# Side-chain replacements in an antibody Fv against nitrogen regulatory protein P-II

The target is bacterial nitrogen regulatory protein P-II.

Target sequence: MNEIKLHPLKKLEIILQGEHREFATDLLDRAGVKGYTIIGNLSGKGAHGMYEGHLMFNEDDVLIMIIAAVPPSLFDSLLEGFLPFFEAHSGVILVSDIQVGRLVKFMG

Starting Fv, with residues labelled VH or VL and numbered sequentially along each chain: VH: QVQLVQSGAEVKKPGASVKVSCKASGYTFTESWVHWVRQAPGQGLEWMGWIYPKYGITNYTQMFQGRVTMTRDTSISTAYMEVSRLRSDDTAVYYCARDRFRRRRPEYTFVWGKGTTVTVSS VL: QSALTQPPSASGSPGQSVTISCTGTSSDVGGYASVSWYQQHPGKAPKLMIYEDSKRPSGVPDRFSGSKSGNTASLTVSGLQAEDEADYYCSSWTPNGKFVFGGGTKLTVL

Predicted complex (target, then binder):
């Protein structure tokens, strides 16, 4: 009988312009983050006006979200690693404590 | 073919500044990390910092914070490293190195320049 | 001087195997971190020998191998040859976006 075991992790939701995708994923990869998911073509509203719906007509305003579940022990270092980027570019990291379910099978 | 061509040897007096160049060819300059690493005579390798040429953003080791400036000119694919307020213990060979992370396909993943000797003496 | 600890020297006779260690922490050597190894002959720039703990670039002989256990990475040189006499350095990207080298190991072929 298989069971799902929950593992406490930090969820990072990194929202930035799509043109910075490769830099952000390189940084995650070098830090040893095993996997992440990218959600593209985000719409929203910023301080300088609307880009909702208009993202289909203005490729330069395309936002993406990179989602990663990381060990808590890696979390502070990852934030520190992104600091030079966010000092130069807009974006945000949303952080939450999560439980991640994984299939666990007892040997036998 | 990836190549890093560094500027020639420098002799400086204490208190001066030195700026070393590193001209890249054979790859997309803006999509790789450039490290600067020094090695004093008879000593090991000492990481000074990196620059990411696309953005010009940098990260320095704590020891060099405030004394080192790393810049680049993307139009000529050249990285620069400048150390100010030189002391005699800054005498070293200064290397640039190109660091390209590619998962599982690492041709030229860490390529070194030949080094630039900087001598600081009165 | 360095964040990663290597023995200052190692030695072996031709044909033997020698292992050089590189000890760090769970954040720079252990866990998910990626360790590289470089060979440096006197007066020359370093050369990449191992990346991602155990992978060899094109042109590096398979008698050079890398491994990692816990917070210690290891470079093993088997079938030791006179030309292997050099300084060897480990390195790692740390999760905080910095880069570190080990203090170096002088390998002597007896």

All structures and binding effects described here are computed, not measured.

## Step 1: VH T58L + VH R100L + VL P95S

If tested, this combination is expected to come out far behind the starting Fv, the initial working design. In CDR-L3, VL Pro95 rests against target Ala31, Leu74 and Ser77, whereas serine offers only a hydrogen bond to Ser77. VH positions 58 and 100 remain marginal contacts. Lost nonpolar packing is a plausible cause, but no replacement is isolated.

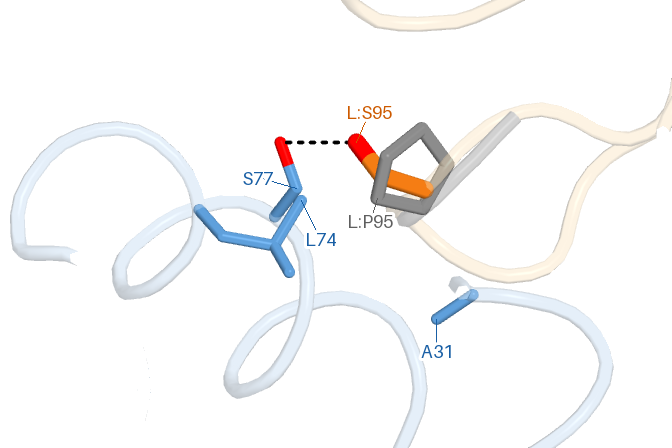
VL P95S beside target Ala31, Leu74 and Ser77, with the old side chain gray, the new one orange and target residues blue. Here and below, any dashes link polar atoms that lie close in one sampled model; the text goes by what most predictions agree on, which may be fewer bonds.

## Step 2: VH E31D

The modeled complex suggests that VH E31D leaves binding about the same. Neither acid at this CDR-H1 position engages the target consistently, which may explain why length matters little. Glutamate is retained.

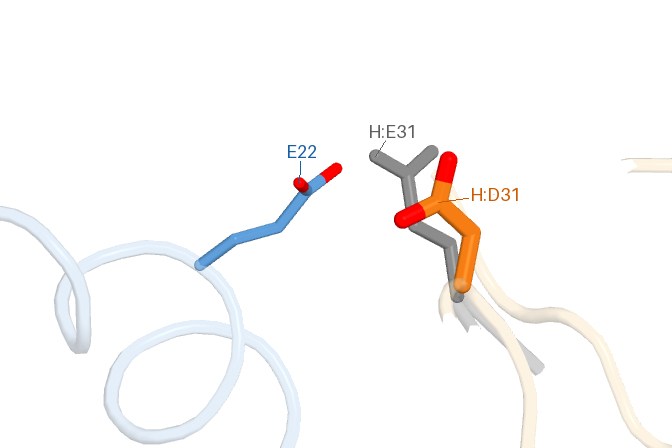
VH E31D with target Glu22.

## Step 3: VH I57V

With VH I57V, predicted binding goes down, and isoleucine stays. Both side chains at this CDR-H2 position meet target Phe23, Pro84 and Phe85, but the smaller valine may fill this hydrophobic patch less well. Elsewhere, VH Arg103 loses its salt bridge to target Asp29.

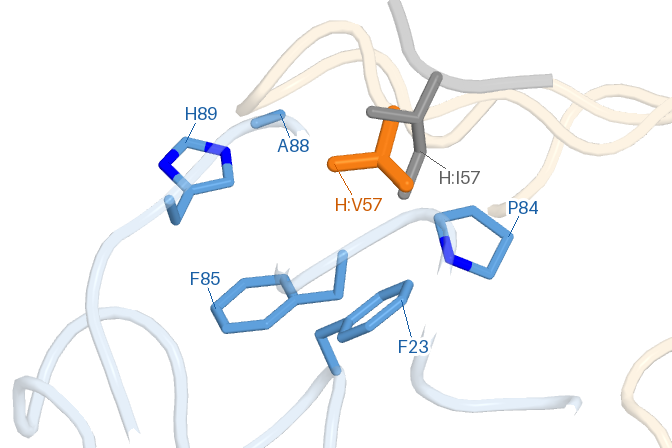
VH I57V with target Phe23, Pro84, Phe85, Ala88 and His89.

## Step 4: VH W33Y

VH W33Y is expected to come out ahead, and it enters the working design. Tryptophan in CDR-H1 lies against target Phe23 and Leu27; tyrosine keeps Phe23 and trades Leu27 for Arg30. VH Phe101 shifts from target Asp29 toward Glu22 and Phe23, and the VH Arg100 backbone gains a hydrogen bond to Arg30. The smaller ring may let CDR-H3 settle better against this helix.

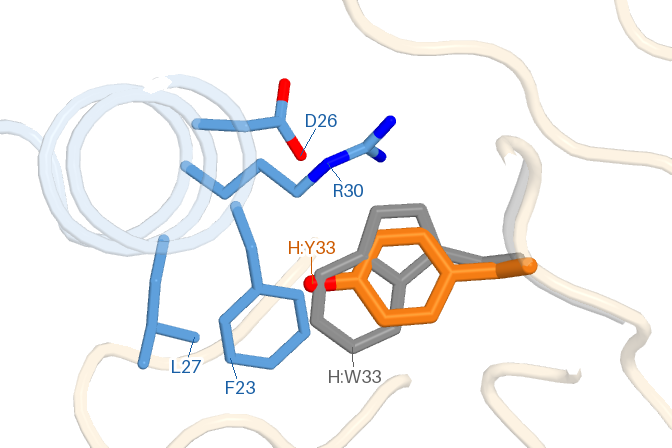
VH W33Y with target Phe23, Asp26, Leu27 and Arg30.

## Step 5: VH I57Y + VH T58L + VL P95K

Modeling suggests that this set loosens binding greatly, and it is dropped. No reliable bound arrangement emerges, so the new contacts are unknown. Extra bulk at VH 57 or a charge replacing VL Pro95 could disturb their largely nonpolar sites.

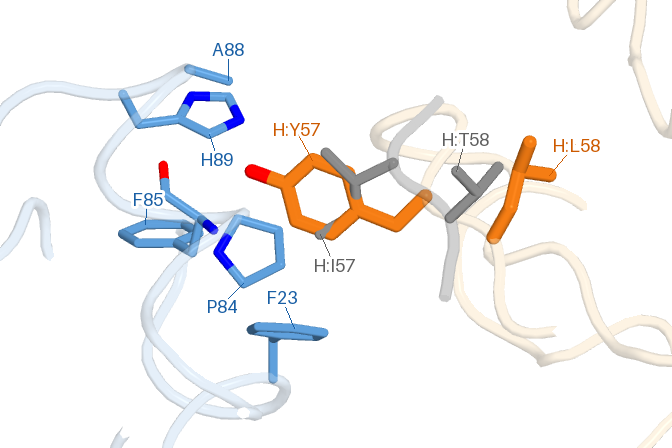
VH I57Y + VH T58L with target Phe23, Pro84, Phe85, Ala88 and His89.

## Step 6: VH I57F + VH F101K + VL W93N

With these replacements, predicted binding falls sharply, and none is kept. The Fv again cannot be placed with confidence. The set alters the hydrophobic contact at VH 57 and removes rings from the target helix, where VH Phe101 meets Glu22, Phe23 and Asp26 and VL Trp93 meets Arg30. The individual costs are unresolved.

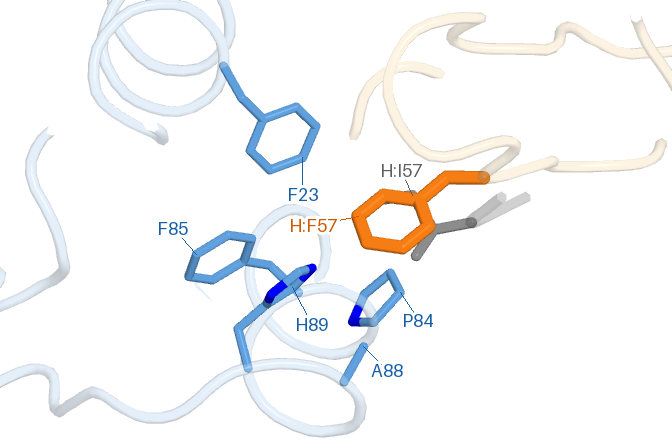
VH I57F with target Phe23, Pro84, Phe85, Ala88 and His89.

## Step 7: VH Y55D + VL G97A

This pair is predicted to outperform the working design and is carried forward. In CDR-H2, VH Tyr55 contacts target His20, Phe23, Phe85 and His89; aspartate covers less but hydrogen-bonds to His89, a suitable partner for a carboxylate. VL 97 only grazes target Leu27 and Gly81 before and after. VH Tyr33 gains a hydrogen bond to target Asp26, and VH Trp50 reaches Phe23. Neither replacement can be credited alone.

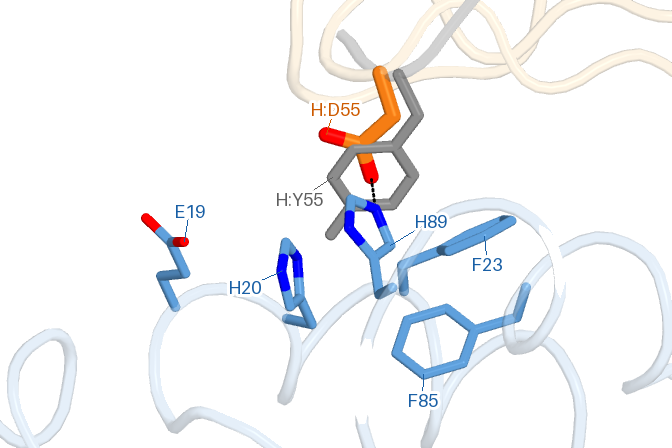
VH Y55D with target Glu19, His20, Phe23, Phe85 and His89.

## Step 8: VH R100Y + VL V29I

The model suggests that this pair weakens binding, so the working design stands. In CDR-H3, VH 100 loses its backbone hydrogen bond to target Arg30, while VL 29 stays out of contact. VH Phe101 leaves target Glu22 and Phe23, and new salt bridges from VH Arg102 to target Glu22 and Asp26 apparently do not compensate.

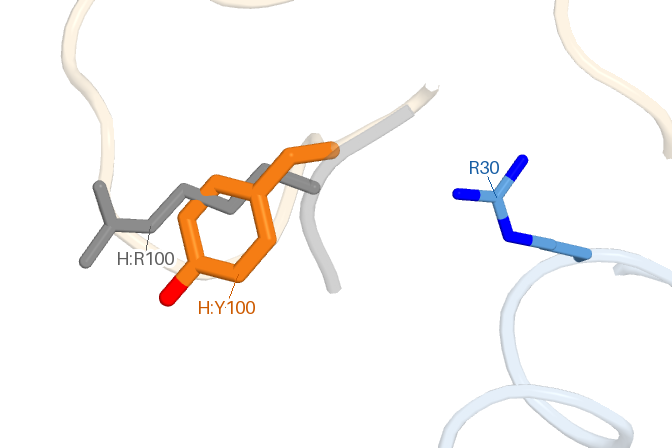
VH R100Y with target Arg30.

## Step 9: VH F101H + VL P95T

With this pair, predicted binding drops, and neither replacement is retained. VH His101 keeps target Asp26 but gives up Glu22 and Phe23. VL Thr95 preserves contact with target Ala31 and Leu74 and hydrogen-bonds to Ser77. Reduced helix coverage or the loss of proline's rigidity may be responsible.

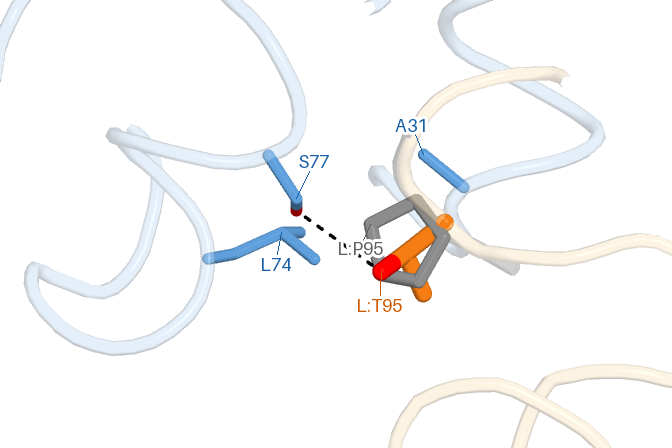
VL P95T with target Ala31, Leu74 and Ser77.

## Step 10: VH I57V + VH F101R + VH R104D

If tested, this set should trail the working design, which is unchanged. VH Val57 meets target Phe85 in place of Ala88, and VH 101 moves from target Glu22, Phe23 and Asp26 to Arg30. Charge reversal at VH 104 removes a salt bridge to target Glu22, though VH Lys54 forms one instead. An aspartate probably suits this acidic surface poorly, but its effect is not isolated.

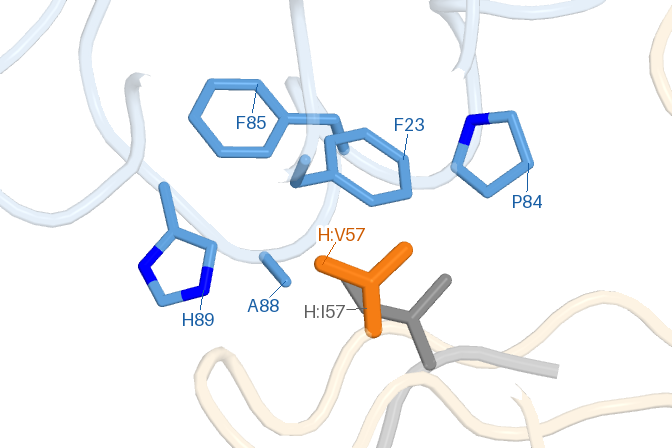
VH I57V with target Phe23, Pro84, Phe85, Ala88 and His89.

## Step 11: VH F101R

The modeled complex indicates that VH F101R alone loosens binding, so phenylalanine stays. Arginine gives up the ring's contacts with target Glu22, Phe23 and Asp26 and lies along Arg30, and VH Arg104 loses its salt bridge to Glu22. The new charge finds no acidic partner here, which may leave those losses uncompensated.

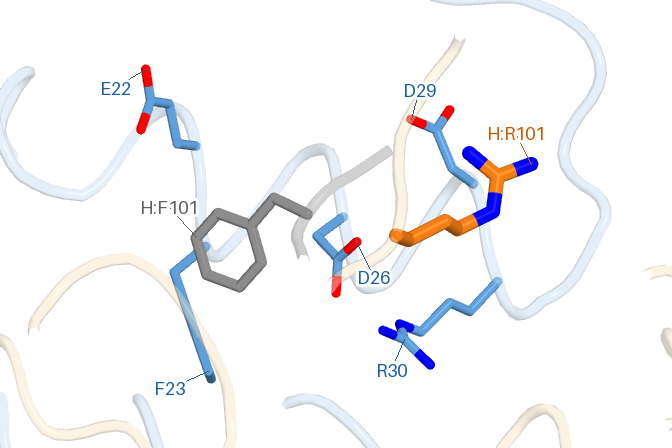
VH F101R with target Glu22, Phe23, Asp26, Asp29 and Arg30.

## Step 12: VH Y52G

With VH Y52G, predicted binding declines steeply, and tyrosine is kept. Its ring in CDR-H2 sits against target Phe23, a contact glycine cannot make. VH Pro53 reaches Phe23 instead, while VH Lys54 loses its hydrogen bond to the target Glu19 backbone. The ring likely both covers Phe23 and supports the loop.

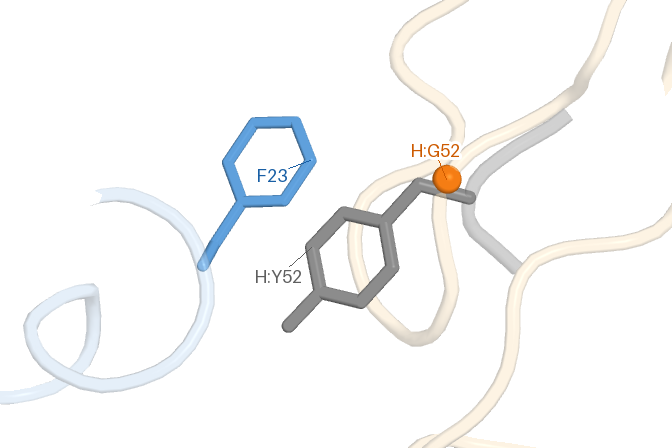
VH Y52G with target Phe23.

## Step 13: VH F101R + VH R103W

This pair is expected to finish far behind the working design and is discarded. VH Arg101 only brushes target Asp26 and Arg30. VH Arg103 contacts and hydrogen-bonds to target Tyr36, whereas tryptophan merely skims Thr25 and Asp29. The deficit exceeds that of VH F101R alone, suggesting that this polar edge prefers arginine at VH 103.

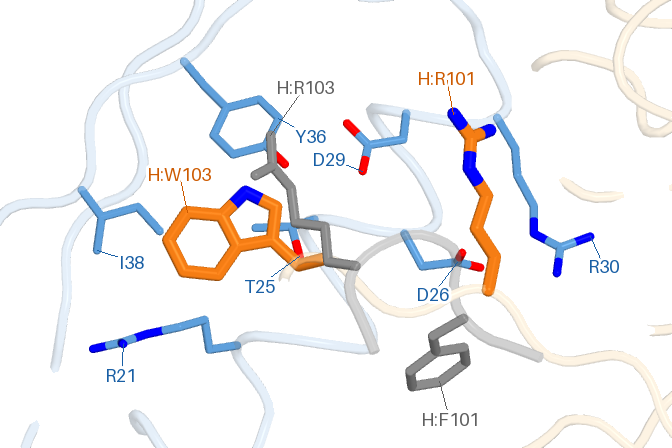
VH F101R + VH R103W with target Arg21, Thr25, Asp26, Asp29, Arg30, Tyr36 and Ile38.

## Step 14: VH I57V + VL Y32G + VL P57A

Modeling suggests that this set scarcely changes binding, and it is not adopted. VH Val57 keeps target Phe23 and Pro84 but loses Ala88. In CDR-L1, VL Y32G removes most contact with target Gly32 and Lys34, while VL 57 remains off the interface. The contacts do not explain why these losses are tolerated.

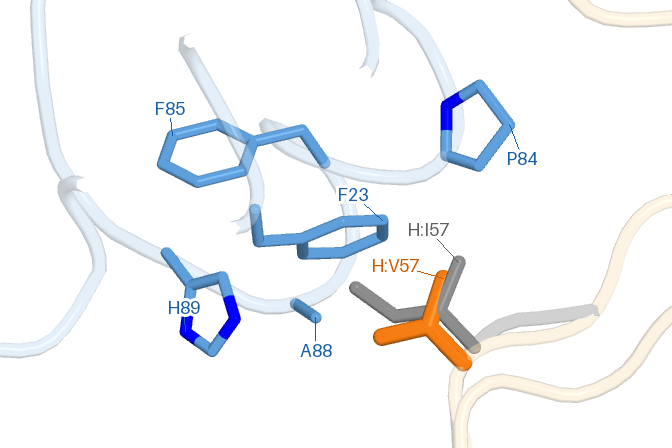
VH I57V with target Phe23, Pro84, Phe85, Ala88 and His89.

## Step 15: VH I57V

With VH I57V alone in the current working design, predicted binding goes down, so isoleucine remains. Valine trades target Ala88 for Phe85, and VH Arg102 loses a hydrogen bond to the target Asp29 backbone. As in step 3, isoleucine seems the better fit, although step 14 suggests that other replacements can mask the difference.

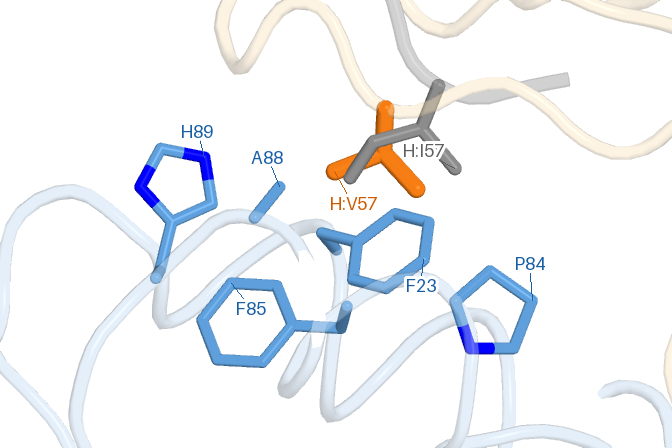
VH I57V with target Phe23, Pro84, Phe85, Ala88 and His89.

## Step 16: VH R100Y

VH R100Y alone should come out far behind in a test, and arginine is retained. The backbone hydrogen bond to target Arg30 survives, but VH Tyr33 loses contact with Arg30 and VH Phe101 with Phe23. The latter loss also occurs in step 8, so VH Arg100 may act indirectly by shaping CDR-H3.

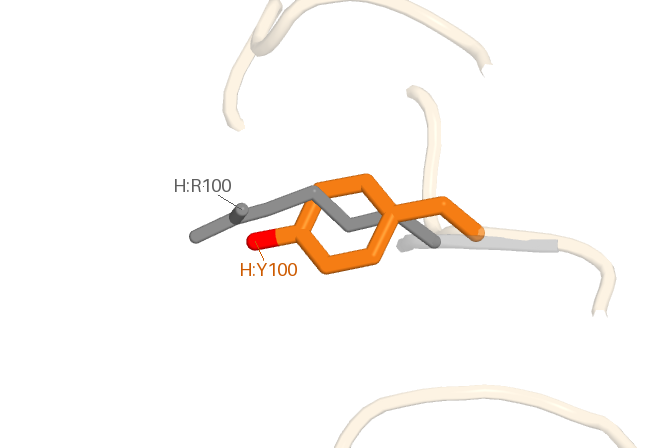
VH R100Y, with no target residue near enough to be drawn.

## Step 17: VH F101L + VH R103L

The model suggests that this pair loosens binding, and it is set aside. VH Leu101 keeps target Glu22 and Asp26 but misses Phe23. VH Leu103 cannot hydrogen-bond to target Tyr36 and makes only glancing contact. Either loss could contribute.

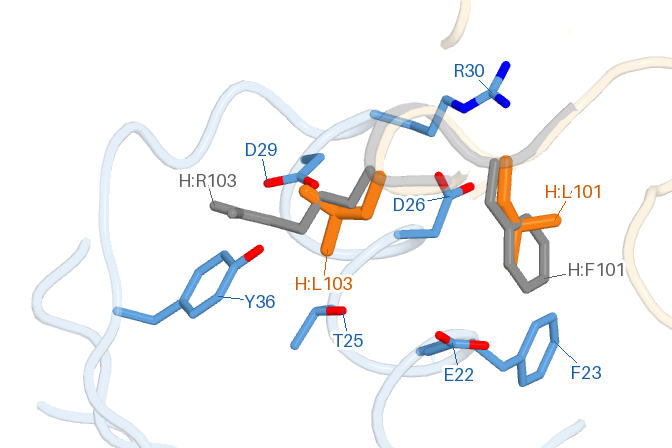
VH F101L + VH R103L with target Glu22, Phe23, Thr25, Asp26, Asp29, Arg30 and Tyr36.

## Step 18: VH G56N + VH F101R + VL D53V

With this set, predicted binding goes up, and it becomes the working design. VH Arg101 leaves the phenylalanine's site and lies along target Arg30, this time forming a salt bridge to Asp29. VH Asn56 adds a light contact with target Ala88, and VL 53 remains out of contact. VH Lys54 pairs with target Glu22, while the VH Asp55 side chain turns from His89 to His20. Since VH F101R alone is unfavorable, the gain appears to require one or both accompanying replacements.

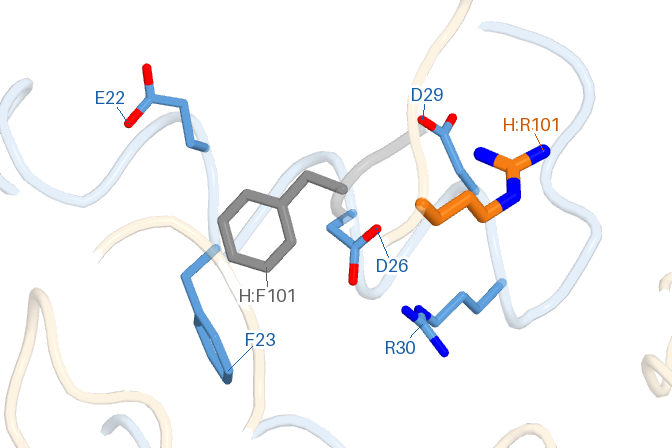
VH F101R with target Glu22, Phe23, Asp26, Asp29 and Arg30.

## Resulting design

The best design carries VH W33Y + VH Y55D + VH G56N + VH F101R + VL D53V + VL G97A. It is predicted to bind far better than the starting Fv, with a confidently modeled interface.

Final sequence: VH: QVQLVQSGAEVKKPGASVKVSCKASGYTFTESYVHWVRQAPGQGLEWMGWIYPKDNITNYTQMFQGRVTMTRDTSISTAYMEVSRLRSDDTAVYYCARDRRRRRRPEYTFVWGKGTTVTVSS VL: QSALTQPPSASGSPGQSVTISCTGTSSDVGGYASVSWYQQHPGKAPKLMIYEVSKRPSGVPDRFSGSKSGNTASLTVSGLQAEDEADYYCSSWTPNAKFVFGGGTKLTVL

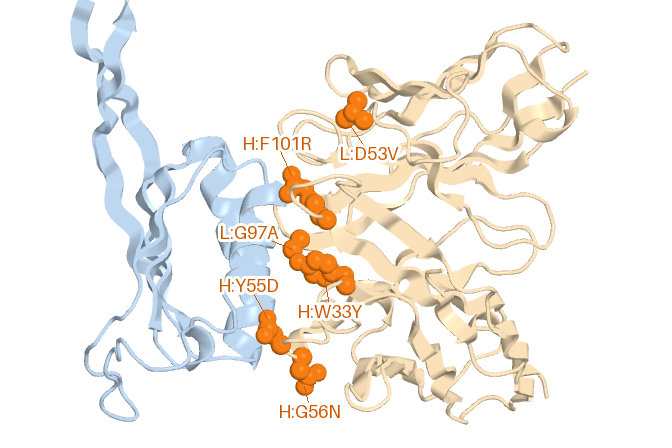
The whole final complex, with the target pale blue, the binder pale orange and side chains that differ from the start as orange spheres.

## What the target wants from a binder

The predictions favor aromatic cover of target Phe23 by VH Tyr33, VH Trp50 and VH Tyr52, with tyrosine preferred to tryptophan at VH 33. Isoleucine at VH 57 suits the adjoining Pro84 and Phe85 patch, and VL Pro95 suits Ala31 and Leu74.

Around this core, the models favor complementary polar groups. VH Asp99 pairs with target Arg30, against which VL Trp93 also rests, and VH Asp55 engages target His20 and His89. VH Lys54 meets target Glu22, and VH Arg101 and VH Arg103 meet Asp29. Arginine at VH 101 is favored only in the step 18 combination, where it forms that salt bridge.

The predictions argue against removing the VH Tyr52 ring, replacing VH Arg100 with tyrosine or shortening VH Ile57. Aromatics at VH 57, nonpolar residues at VH 103, an acid at VH 104 and polar residues at VL 95 also look unfavorable, though these appear only in combinations.